User: An arginine on a helix of the Corynebacterium DUF349 domain-containing protein faces a cluster of nanobody aspartates. How does the nanobody sit on this target?

Target: MSTDPGTLKDTATRRRREALAQWQHIGAGASACALAKSGVSFPAAKLAEGRVAALGELLRALKKSGSDDPRDHLRETETLRDRWVAERDGGDAGRSRDWEAYRTGGAEELEELAALFAV

Starting nanobody: QLQLVETGGGLVKPGGSLRLSCVVSGFDFDDYLMAWVRQAPGKELEWVSSINALVGSTYYEDSVKGRFTISTDNAKNTLYLQMSSLKPEDTAVYYCARGMLLGGTNLDYFDHWGQGTQVTVSS

Model: Every structure and binding outcome here comes from computation, not experiment. Numbering runs sequentially along each chain. In the binder's CDR1, D28, D30 and D31 form salt bridges with that arginine, R60. In CDR3, M100 nestles among target K46, D98, W99 and Y102, while the backbones of binder L101 and L102 hydrogen-bond to target E49.

User: With that as the parent, what does Y32S/Y109R do?

Model: It is predicted to destabilize the complex. Binder Y32 only grazes the target, but Y109 lies against target K46 and D98, hydrogen-bonding to D98 and the V40 backbone. The mutant has no reliable pose; losing that ring may contribute.

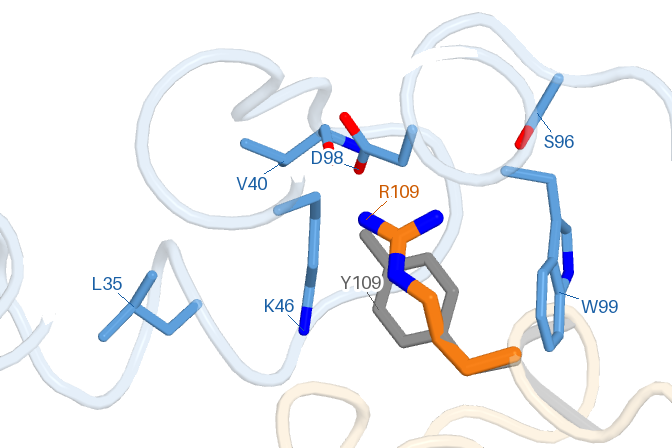
Y109R overlaid on the parent's pose near target V40, K46 and D98, with the old side chain gray, the new orange and target residues blue. The close-ups each come from a single predicted structure, whose polar contacts are dashed; only those that persist from model to model count as bonds in the text.

User: What about D31M/L101H?

Model: The modelled interaction gets weaker. In the parent, D31 pairs with target R60 and L101 rests against target E49. Methionine cannot keep the salt bridge, but the mutant's placement is uncertain and either mutation could be responsible.

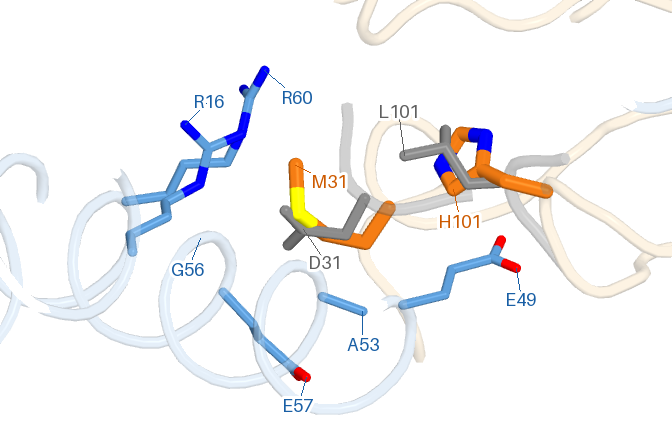
D31M/L101H beside target E49, E57 and R60.

User: And F27Y/L102Y?

Model: Predicted stability is essentially unchanged, so the parent stays. Where binder F27 skims target E57, Y27 presses against E57 and R83. The tyrosine at binder 102 keeps leucine's contacts with target W23 and E49 and adds a backbone hydrogen bond to K46. These extra contacts bring no evident benefit.

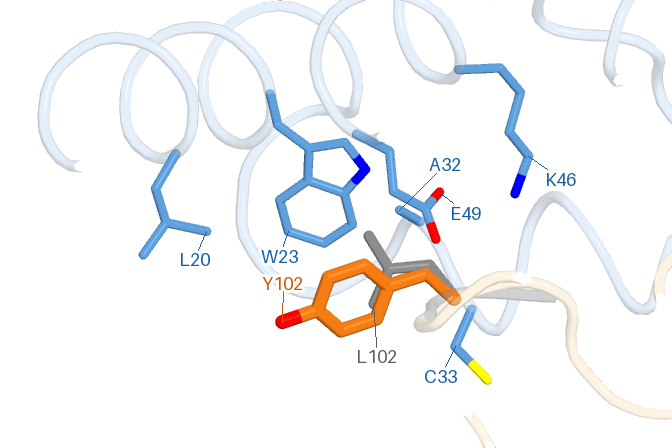
L102Y among target W23, K46 and E49.

User: How does D28N/Y109M fare?

Model: This pair is expected to destabilize the complex. Asparagine lacks the charge that pairs with target R60, and methionine lacks the hydroxyl for bonding to target D98. Either loss might matter, though no dependable pose emerges.

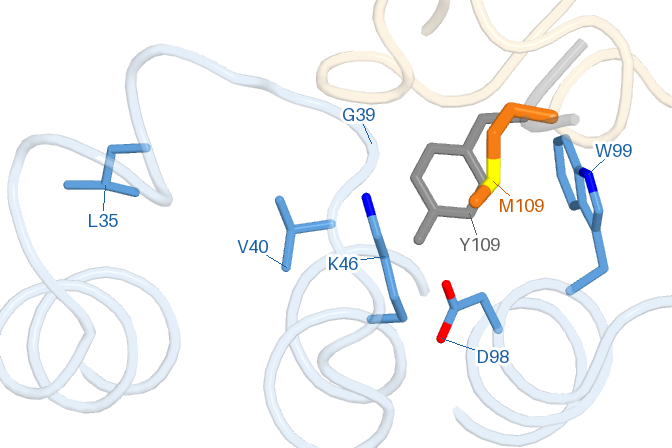
Y109M near target V40, K46 and D98.

User: What happens with Y32H/L102F?

Model: The modelled interaction gets stronger, and this mutant becomes the parent. Binder H32 hydrogen-bonds to target E57, which tyrosine hardly reaches. F102 keeps target W23 and E49 and extends to L20 and A36, suggesting that phenylalanine fills this largely nonpolar patch better than leucine. Either mutation, or both, may account for the gain.

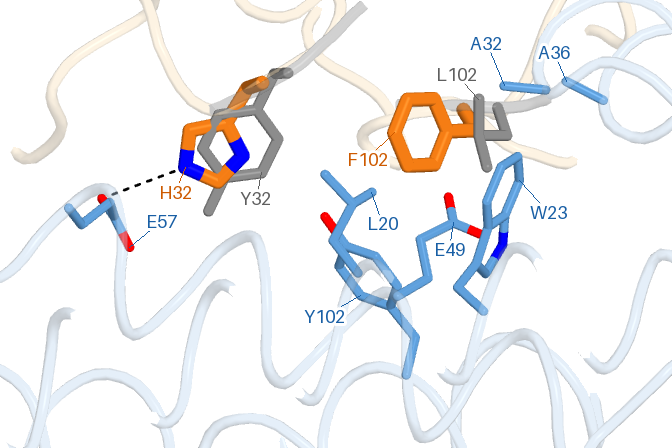
Y32H/L102F with target L20, W23, A36, E49 and E57.

User: And L33G/T58I, in CDR1 and CDR2?

Model: They are predicted to stabilize the complex, and both carry forward. Neither position holds a steady contact with the target before or after, so the contacts do not explain why.

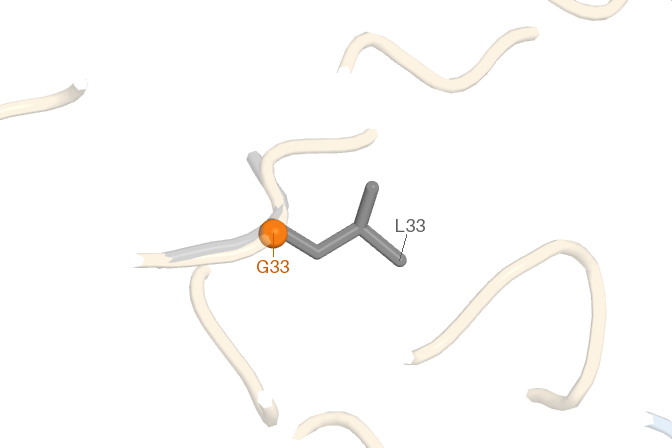
L33G, with no target residue close enough to draw.

User: What does F102K/F110V do in CDR3?

Model: The modelled interaction gets much weaker. Binder F102 covers target L20 and W23, whereas F110 only brushes target W99. A charged lysine probably suits the nonpolar patch poorly, although the mutant cannot be placed with confidence.

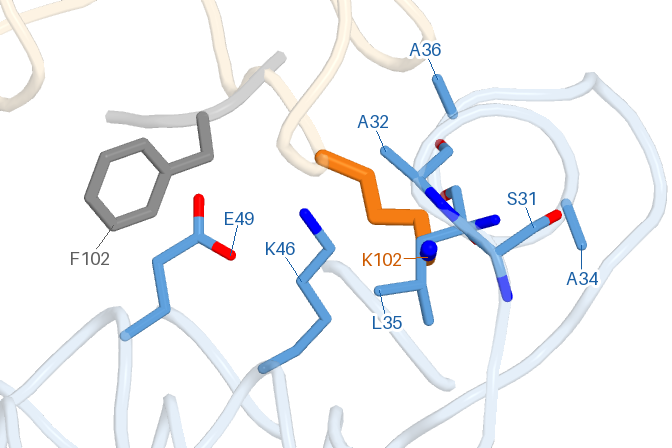
F102K overlaid on the parent's pose near target A36, K46 and E49.

User: How about G99V/M100D?

Model: Strong destabilization is predicted, with no trustworthy pose. Aspartate would put a negative charge beside target D98 and give up methionine's packing against target W99 and Y102. Valine might also strain the loop where binder G99 barely meets those rings.

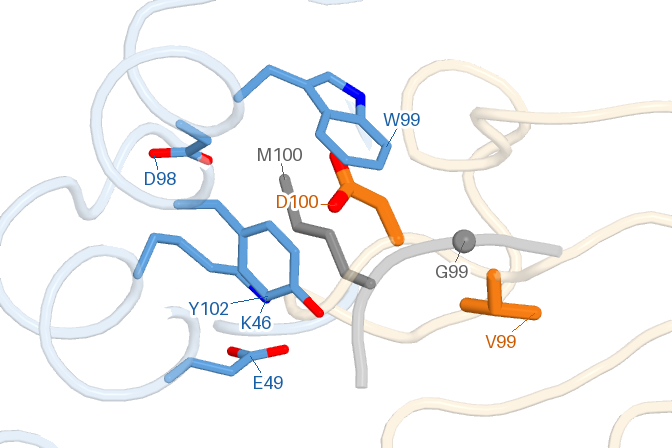
G99V/M100D overlaid on the parent's pose near target D98, W99 and Y102.

User: And G103Y/D108L?

Model: The complex is predicted to be far less stable. In the parent, G103 lightly touches target E49, and D108 makes a backbone hydrogen bond to target W99. The mutant's arrangement is unresolved, but added bulk could distort CDR3.

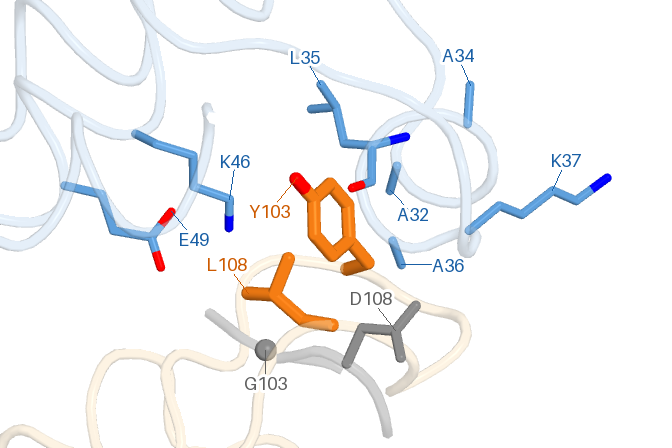
G103Y/D108L overlaid on the parent's pose near target A36, K46 and E49.

User: What comes of F102L/G103L?

Model: The modelled interaction weakens. Leucine at binder 102 retains target W23 and E49 but loses L20, binder L103 finds no lasting partner, and the pose shifts. This fits a preference for phenylalanine, though replacing glycine may also matter.

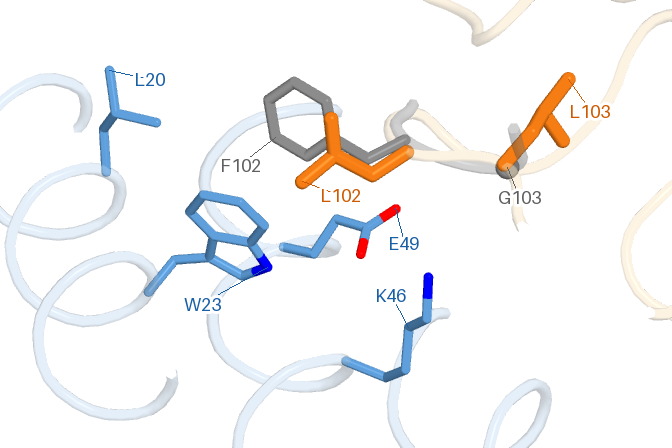
F102L/G103L beside target L20, W23 and E49.

User: What about M100Y/H112R?

Model: It is predicted to destabilize the complex greatly. Binder Y100 keeps methionine's packing partners and adds hydrogen bonding to target W99, but binder Y109 comes off target K46. Unlike the peripheral H112, R112 pairs with target D92 while approaching target R95 and R103. Crowding or charge repulsion may outweigh the new bonds.

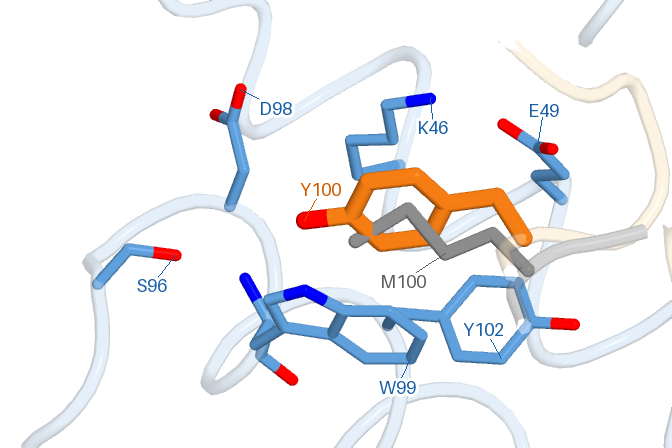
M100Y among target K46, D98, W99 and Y102.

User: And L54D/Y59M, in CDR2?

Model: This mutant is predicted to stabilize the complex and becomes the parent. Binder L54 scarcely touches target R16 and V52, whereas D54 forms salt bridges with target R16 and R60. Binder D28 stops packing against R60, and D31 loses its hydrogen bond to the target E57 backbone. Position 59 makes no steady contact either way, so charge pairing is the likely explanation, though it is not tested alone.

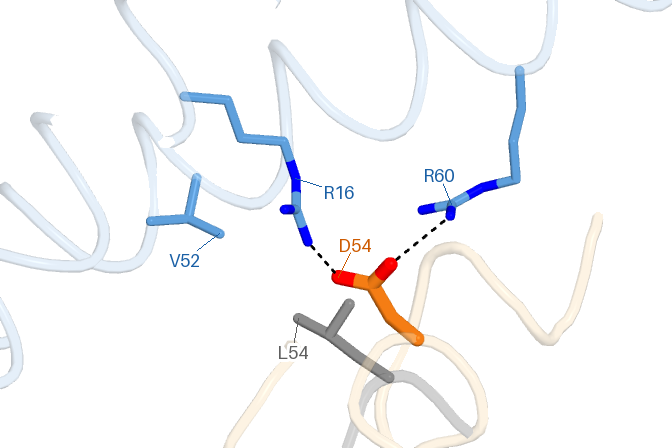
L54D with target R16, V52 and R60.

User: How does D28N/D108P compare?

Model: The modelled interaction becomes far weaker. In this parent D28 pairs with target K64, while N28 has no stable partner. P108 preserves the backbone hydrogen bond to target W99. The lost salt bridge or a stiffened CDR3 could be the cause.

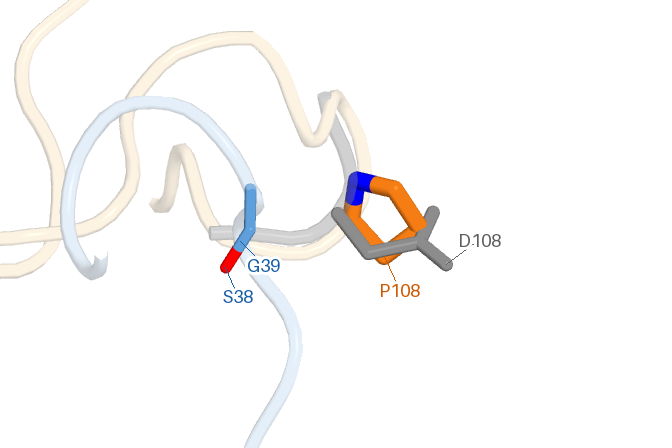
D108P near target S38 and G39.

User: What does L101W/G103R do?

Model: A large destabilization is predicted. Binder L101 sits against target V52 and A53, with backbone hydrogen bonds to target E49 and Y102; tryptophan merely grazes target E57. The new arginine reaches target E57 and W84, but the pose moves, separating binder M100 from target D98 and binder F102 from target L20. The larger side chains seem to unseat the loop.

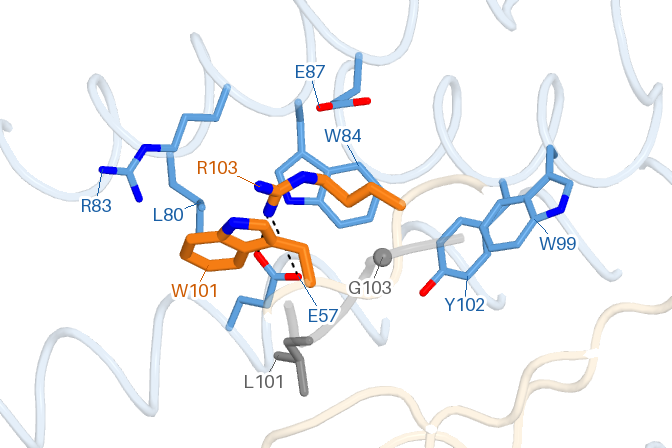
L101W/G103R, with the parent overlaid on the new pose, near target E57, W84 and Y102.

User: And D31T/F110P?

Model: The modelled interaction weakens sharply, and no convincing pose emerges. Threonine cannot keep D31's salt bridge to target R60, and proline may reshape CDR3 where F110 skims target W99.

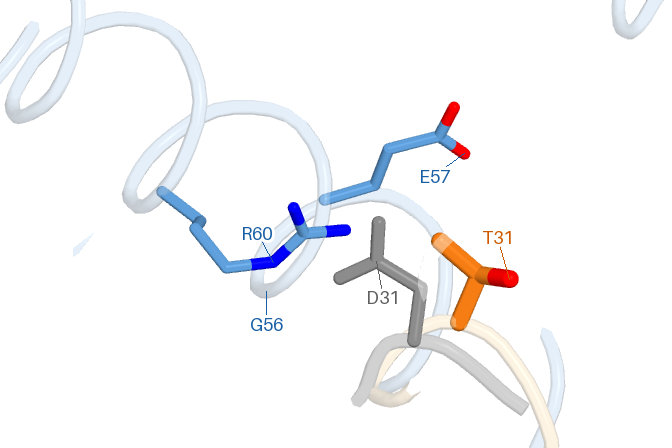
D31T beside target G56, E57 and R60.

User: Which design is best overall?

Model: The one carrying Y32H/L33G/L54D/T58I/Y59M/L102F. Its modelled interaction is much stronger than the starting nanobody's, with moderate confidence in the interface.

Final nanobody: QLQLVETGGGLVKPGGSLRLSCVVSGFDFDDHGMAWVRQAPGKELEWVSSINADVGSIMYEDSVKGRFTISTDNAKNTLYLQMSSLKPEDTAVYYCARGMLFGGTNLDYFDHWGQGTQVTVSS

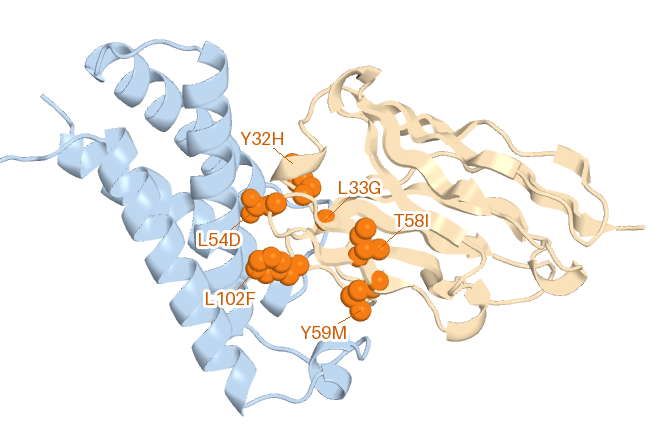
The whole final complex, with the target pale blue, the binder pale orange and side chains that differ from the start as orange spheres.

User: So what does this target want from a binder?

Model: The predictions favor aspartates at binder 28, 30, 31 and 54, facing the basic patch of target R16, R60 and K64. In CDR3 they favor flexible, nonpolar M100 against target W99 and Y102, and aromatic F102 against target L20 and W23, with the backbones of binder L101 and F102 bonded to target E49. Binder Y109 supplies a ring and hydroxyl for target K46 and D98, and binder D111 a charge for target R103.

They disfavor neutralizing binder 28 or 31, putting charge at 100 or 102, replacing Y109, and adding bulk at 100, 101 or 103 or proline at 108 or 110. Because the mutations all come in pairs, each single-position preference remains an inference.